# Substitutions in a minibinder directed at ThiS

The target was the thiamine biosynthesis protein ThiS from Vibrionaceae.

Target sequence: MAIIRIPTTMQKYTHHAVTVEVQGETVQAALEQLVTIHPELKQIIFSDNNQLKGYLNIFINEKNIREAEYLKTKISDDLELLLLPAVVGG

Starting binder sequence: SEELRELAEDIVEIMIRILERRGLKEHVDELRKQYEELKKNGFTSDMFRKFIKIAKKFARFSLLRYLIKRLEDILKKFAQ

The two are predicted to dock like this:
Amino acid sequence: MAIIRIPTTMQKYTHHAVTVEVQGETVQAALEQLVTIHPELKQIIFSDNNQLKGYLNIFINEKNIREAEYLKTKISDDLELLLLPAVVGG
Amino acid sequence: SEELRELAEDIVEIMIRILERRGLKEHVDELRKQYEELKKNGFTSDMFRKFIKIAKKFARFSLLRYLIKRLEDILKKFAQ
Repeated sequence: MAIIRIPTTMQKYTHHAVTVEVQGETVQAALEQLVTIHPELKQIIFSDNNQLKGYLNIFINEKNIREAEYLKTKISDDLELLLLPAVVGG
Repeated sequence: SEELRELAEDIVEIMIRILERRGLKEHVDELRKQYEELKKNGFTSDMFRKFIKIAKKFARFSLLRYLIKRLEDILKKFAQ
């Protein structure tokens, strides 16, 4: 099970959960499971064309996924996905 | 500017999680201590600047450098 850490600004959409345990071999699969568990996050995480919102940063192993394989970046058990929305850019 | 404070809190928590995963417990303890001081005194420019100075000790990691830059951007908005 991988863990997605939910930033404080998004916890209203997870019924105040700080973390969500997910399964999946890629970032995309993990996010899709997250949205299945908490449907209100769909429009926060994904654009209408199922791409990641531009203001959302996701970090794994100290890297932004945009510097790795993006949504295809592989994940493993005990991995923590850190979500951080941009504030200054909107 | 409650949103700015919430973002700063999220940034600090991410920094702590990175340091814990690196096994840098003494750095985690130092950063947590300074963050608790920041919360006790409110998010004043002086306390925020002091916290950022300590956090910069860990700037050798690219993600931490990015997060520190975001904290500096938030500090500029508080200083106005």

All structures and binding outcomes described here were computed, with no measurement behind them.

## 1. V28A+Y66F

Binder V28 had no persistent target contact, while binder Y66 hydrogen-bonded to target N57 and lay against target F59. Where V28A+Y66F was made, predicted affinity was roughly preserved, and the starting design remained the incumbent. The variant could not be placed reliably on the target, so its contacts offered no explanation.

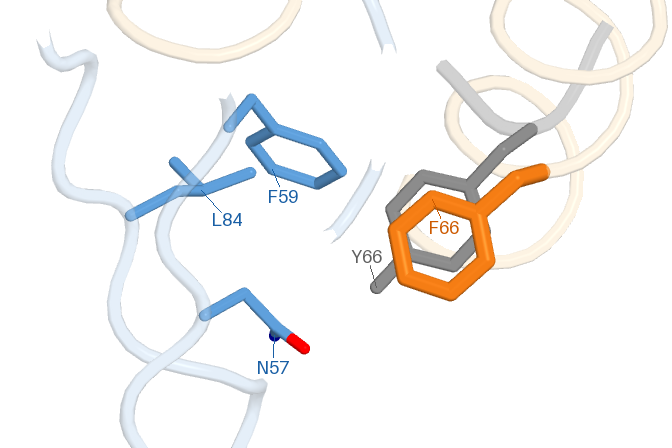
Y66F beside target N57, F59 and L84, with the old side chain gray, the new one orange and target residues blue. Dashes in these pictures mark polar contacts in a single prediction; a bond that most other predictions lack is treated as absent in the text.

## 2. E3I+E6A+F61S+R70Q

Of these binder residues, only E6 had a steady partner, target T8. Versus the incumbent, E3I+E6A+F61S+R70Q was predicted to bind far better, and all four substitutions were kept.

Binder Q70 met target A86 and hydrogen-bonded to the backbone of target V87. Binder S61 bonded to target E62, and the neighbouring binder S62 gained hydrogen bonds to target E67 and the backbone of target E62 and N64. Binder A6 stayed against target T8, and binder I3 grazed target T9. The added hydrogen bonds plausibly outweighed packing lost at binder I11 and R22, although no single substitution could be credited.

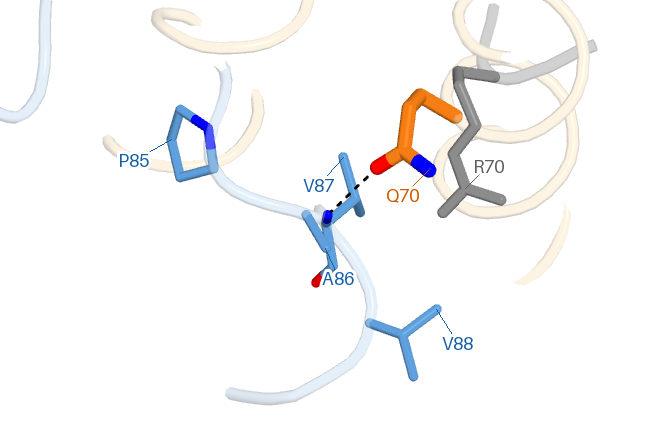
R70Q beside target A86, V87 and V88.

## 3. L63R+K77I

Binder L63 nestled against target F59, E62 and L82, sharing a backbone hydrogen bond with that glutamate; binder K77 contacted target V87. Much weaker binding was computed for L63R+K77I, which was discarded. No reliable pose emerged, but a charged arginine probably suited the largely hydrophobic surroundings of position 63 poorly.

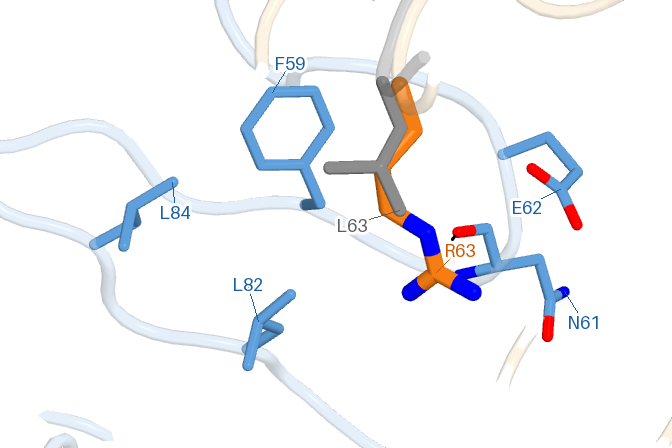
L63R among target F59, E62, L82 and L84.

## 4. E9K+D73K

Binder E9 lacked a steady contact, and binder D73 rested on target V87 and V88. The predicted affinity of E9K+D73K, set against the incumbent, came out ahead, and both lysines were carried forward. Binder K9 only brushed target T8, while binder K73 retained target V87. These contacts did not explain the gain.

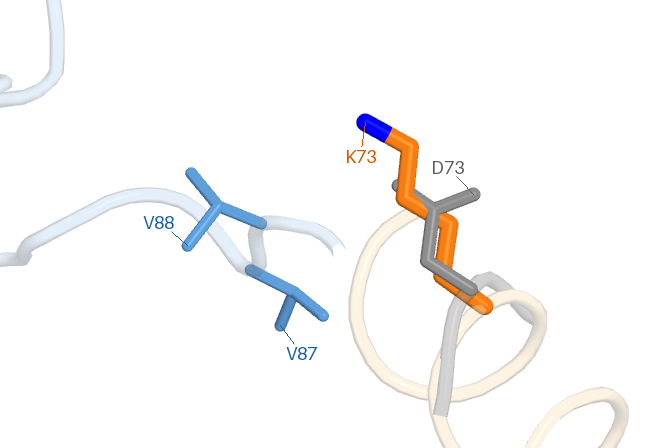
D73K beside target V87 and V88.

## 5. I18F+S61K

Binder I18 and S61 both touched target E62, the serine also forming a hydrogen bond. Under I18F+S61K, modelled binding was far worse, and the incumbent stood. Binder F18 still reached target E62, but binder K61 scarcely did. The lysine's favourable charge apparently did not replace the short loop residue's hydrogen bond, though the bulkier phenylalanine may also have contributed.

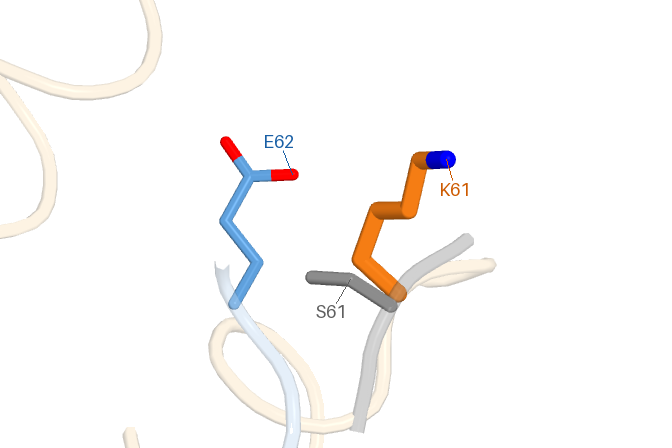
S61K beside target E62.

## 6. Y66F+K77I

Binder Y66 lay against target N57, F59 and L84, hydrogen-bonding to the asparagine, and binder K77 contacted target V87 and G89. Where Y66F+K77I was made, predicted affinity climbed, giving a new incumbent.

Binder F66 lost the hydrogen bond but kept its packing partners and added target A86; binder I77 skimmed target V87 and G90. The ring thus seemed more important than the hydroxyl. Both substitutions had appeared earlier without a gain, suggesting that their companions or the surrounding sequence mattered.

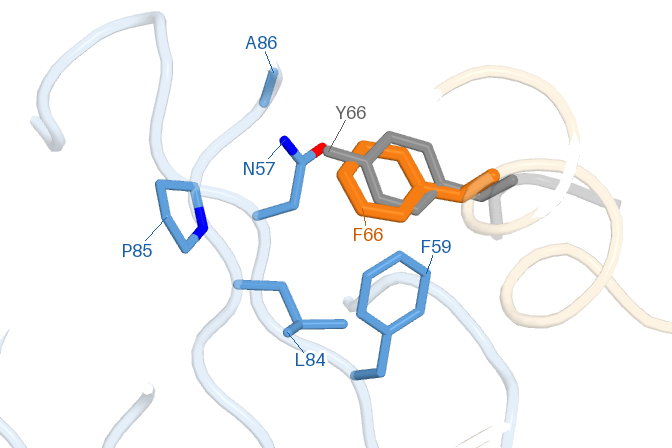
Y66F among target N57, F59, L84 and A86.

## 7. A6D+S61L

Binder A6 sat against target T8, and binder S61 hydrogen-bonded to target E62. Versus the incumbent, A6D+S61L was predicted to bind far worse and was dropped. Binder D6 kept its contact, but binder L61 hardly reached target E62, and binder S62 lost its bonds to the target backbone. This second setback involving position 61 suggested that serine helped position the start of helix 4.

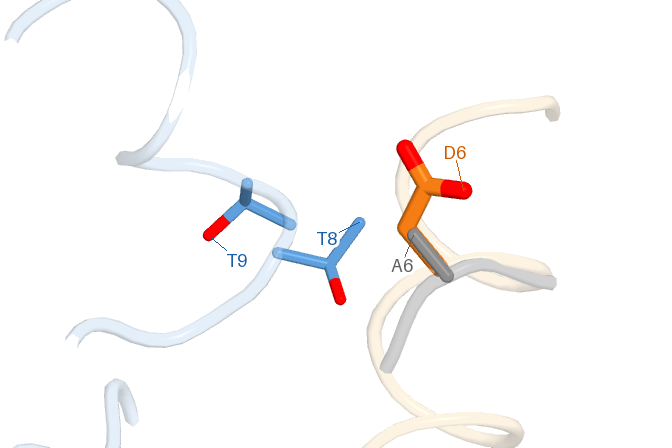
A6D beside target T8 and T9.

## 8. R22D+L63N

Binder R22 formed a salt bridge with target E62, while binder L63 contacted target F59, E62 and L82. Much weaker binding was computed for R22D+L63N, and neither substitution was kept. Binder D22 put negative charge beside target E62, binder N63 no longer reached target L82, and binder S61 and S62 lost their bonds to target E62. Repulsion and poorer hydrophobic packing were both plausible causes.

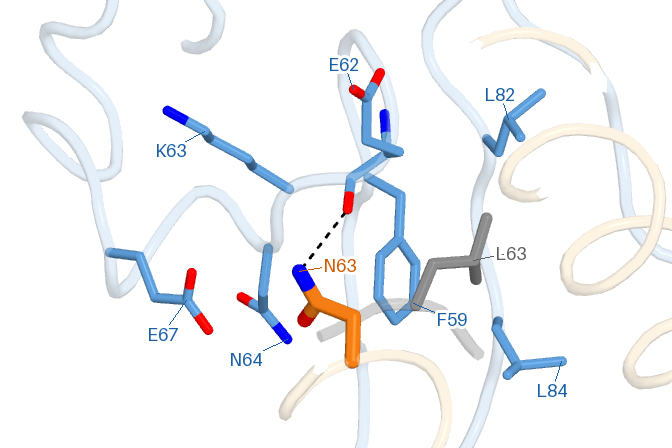
L63N among target F59, E62, K63 and L82.

## 9. E13R+R21H

Binder E13 had no regular partner, whereas binder R21 made a salt bridge with target E62. The predicted affinity of E13R+R21H came out about even with that of the incumbent, which was retained. Binder R13 grazed target T8, and binder H21 made no lasting contact. The salt bridge therefore appeared dispensable, unless the new arginine offset its loss.

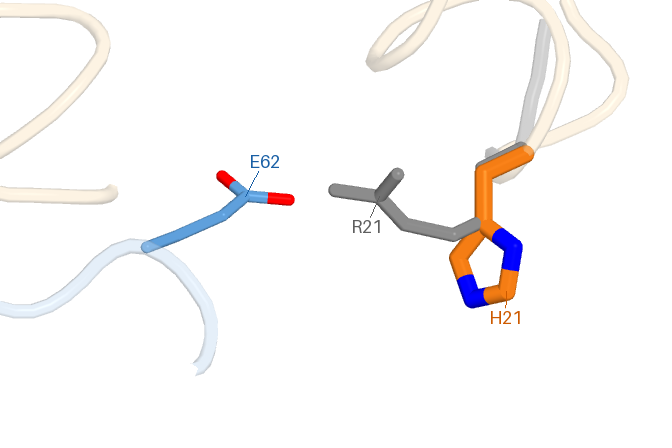
R21H beside target E62.

## 10. I18R+S62K

Binder I18 leaned on target E62, and binder S62 hydrogen-bonded to target E67 and the backbone of target E62 and N64. Under I18R+S62K, predicted binding was far worse, and the variant was set aside.

New salt bridges joined binder R18 to target E62 and E80, and binder K62 to target E67. However, the serine's backbone bonds, the salt bridge from binder R21 and the packing of binder I14 against target L82 and L84 all disappeared. The long charged side chains may have paired at the expense of close fit.

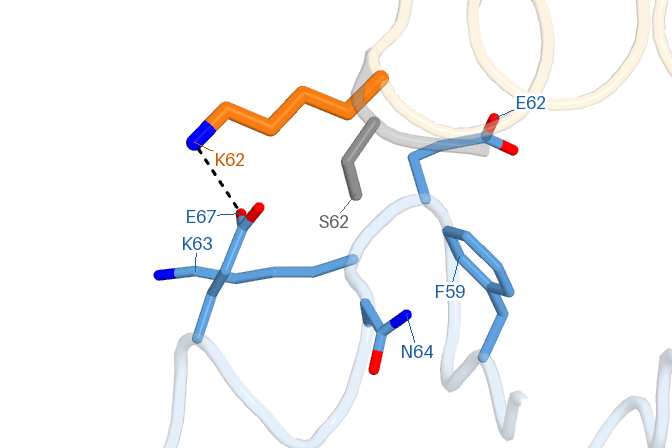
S62K beside target E62, N64 and E67.

## 11. L7Q+R22Y

Binder L7 touched target T9 and P85, and binder R22 paired with the charge of target E62. Where L7Q+R22Y was made, computed affinity rose, and the variant became the incumbent. Binder Q7 hydrogen-bonded to the backbone of target P85 and lay against target V87, while binder Y22 both packed against and hydrogen-bonded to target E62. Combining a polar bond with surface contact may have helped at either position.

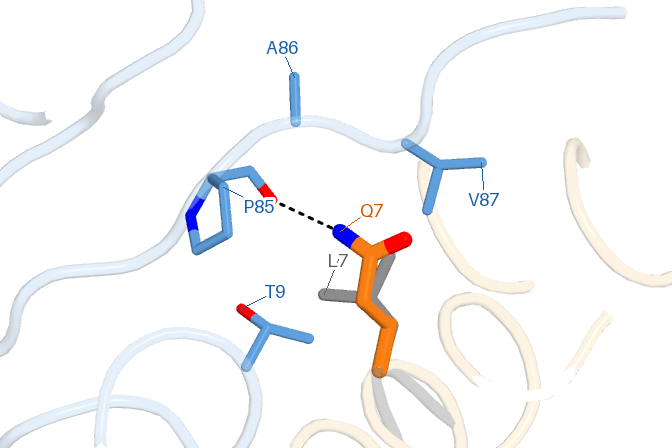
L7Q beside target T9, P85 and V87.

## 12. Q7E+L63V+L67K+I74T

Binder Q7 bonded to the backbone of target P85 and, like binder I74, contacted target V87. Binder L63 sat against target F59, E62 and L82, and binder L67 just reached target L84. Versus the incumbent, this variant was predicted to bind far worse and was rejected. It had no dependable pose. Shrinking or polarising three hydrophobic side chains on helix 4 was a possible cause, as was losing glutamine's hydrogen-bond donor.

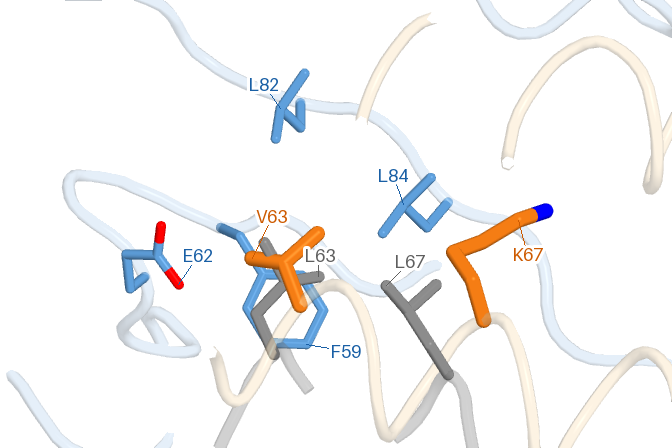
L63V+L67K beside target F59, E62, L82 and L84.

## 13. A6V+F66M

Binder A6 contacted target T8, and binder F66 spanned target N57, F59, L84 and A86. Weaker binding was computed for A6V+F66M, so the incumbent stayed. Binder V6 added target T9, but binder M66 kept only target F59, and binder I14 lost target L84. Flexible methionine probably covered this surface less well than a ring, although its effect was not isolated.

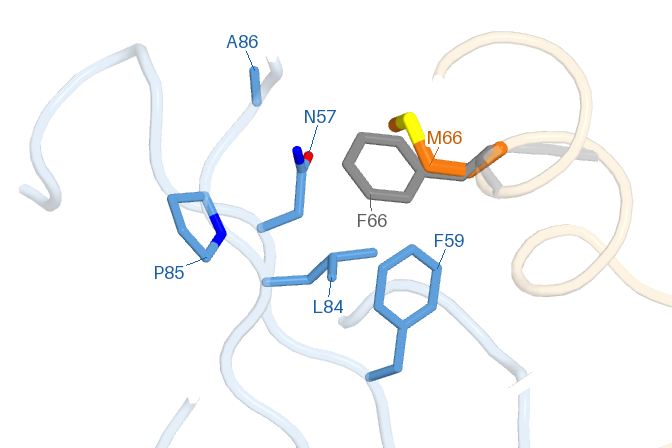
F66M among target N57, F59, L84 and A86.

## 14. I3V+I18V

Binder I3 lightly touched target T9, and binder I18 rested on target E62. The predicted affinity of I3V+I18V, set against the incumbent, came out roughly even, and the pair was not adopted. Both valines preserved the existing contacts, suggesting that isoleucine's extra carbon contributed little.

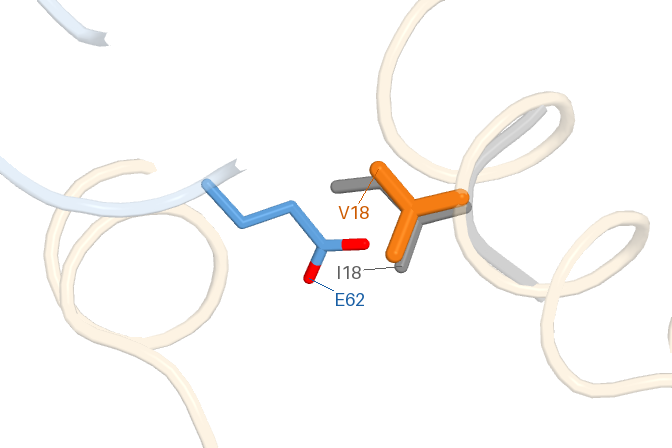
I18V beside target E62.

## 15. I14T+I77L

Binder I14 lay against target L82 and L84, and binder I77 against target G89 and G90. Under I14T+I77L, modelled binding was essentially unaffected, leaving the incumbent in place. Binder T14 merely grazed target L82, binder L77 kept target G89, and binder F66 lost target A86. These losses were perhaps minor, or balanced by new packing between binder D10 and target P7.

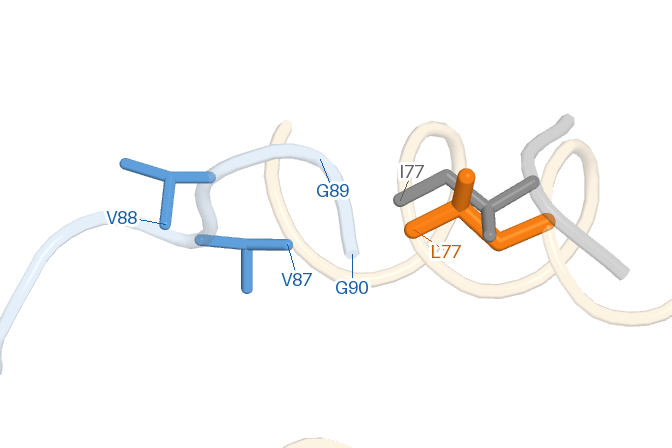
I77L beside target V87, G89 and G90.

## 16. Q7N+K25H

Binder Q7 engaged target V87 and the backbone of target P85, while binder K25 had no stable contact. Where Q7N+K25H was made, predicted affinity was about the same, and neither substitution was retained. The shorter binder N7 lost the hydrogen bond and only brushed the target, and binder H25 remained unengaged. That bond was apparently not essential.

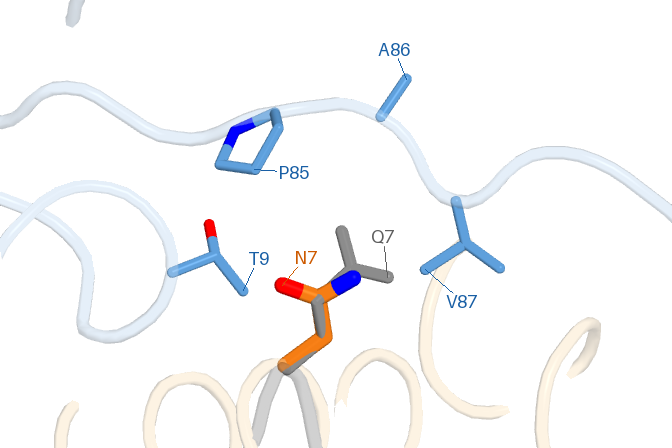
Q7N beside target T9, P85 and V87.

## 17. D10L+K73L

Binder D10 hydrogen-bonded to both the side chain and backbone of target T8, and binder K73 rested on target V87. Versus the incumbent, D10L+K73L was predicted to bind far worse and was discarded.

Binder L73 kept its partner, whereas binder L10 traded the hydrogen bonds for packing against target P7 and L84. Binder A6, Q7 and I77 also lost interactions. The aspartate probably anchored helix 1 in a way leucine could not, although the two substitutions were not separated.

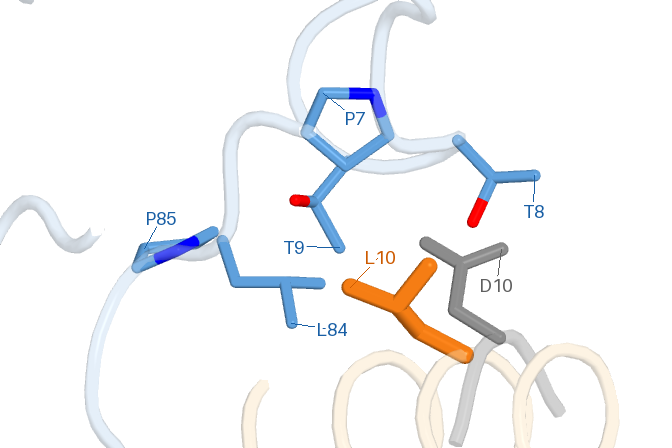
D10L beside target P7, T8 and L84.

## The final design and what the predictions favoured

The best design was variant 11, carrying E3I+E6A+L7Q+E9K+R22Y+F61S+Y66F+R70Q+D73K+K77I. It was predicted to bind far better than the starting design, with a confidently modelled interface.

Final binder sequence: SEILRAQAKDIVEIMIRILERYGLKEHVDELRKQYEELKKNGFTSDMFRKFIKIAKKFARSSLLRFLIKQLEKILKIFAQ

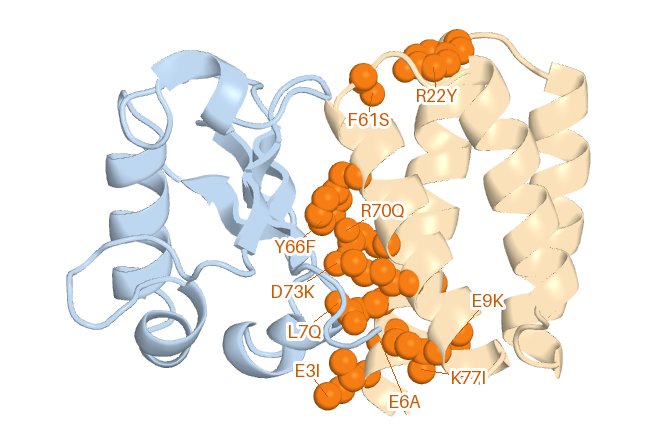
The final complex, with the target pale blue, the binder pale orange and side chains differing from the start as orange spheres.

The predictions favoured a hydrophobic centre flanked by closely fitted hydrogen bonds, although each position's role was inferred from combined substitutions. At the centre, binder L63 and an aromatic ring at position 66 covered target F59, L82 and L84. On one flank, binder D10 held target T8. On the other, the small binder residues S61 and S62 engaged target E62, N64 and E67, with binder Y22 also meeting target E62. Binder Q70 bonded to the backbone of the target's tail, along which binder K73, I74 and I77 packed.

Binder positions 3, 7, 14 and 21 tolerated smaller side chains, and position 18 accepted valine. The predictions disfavoured variants that put long side chains at binder positions 61 or 62, replaced binder L63 or D10, removed the ring at position 66, or placed an acid beside target E62. Additional salt bridges did not appear to compensate for lost packing and hydrogen bonds to the target backbone.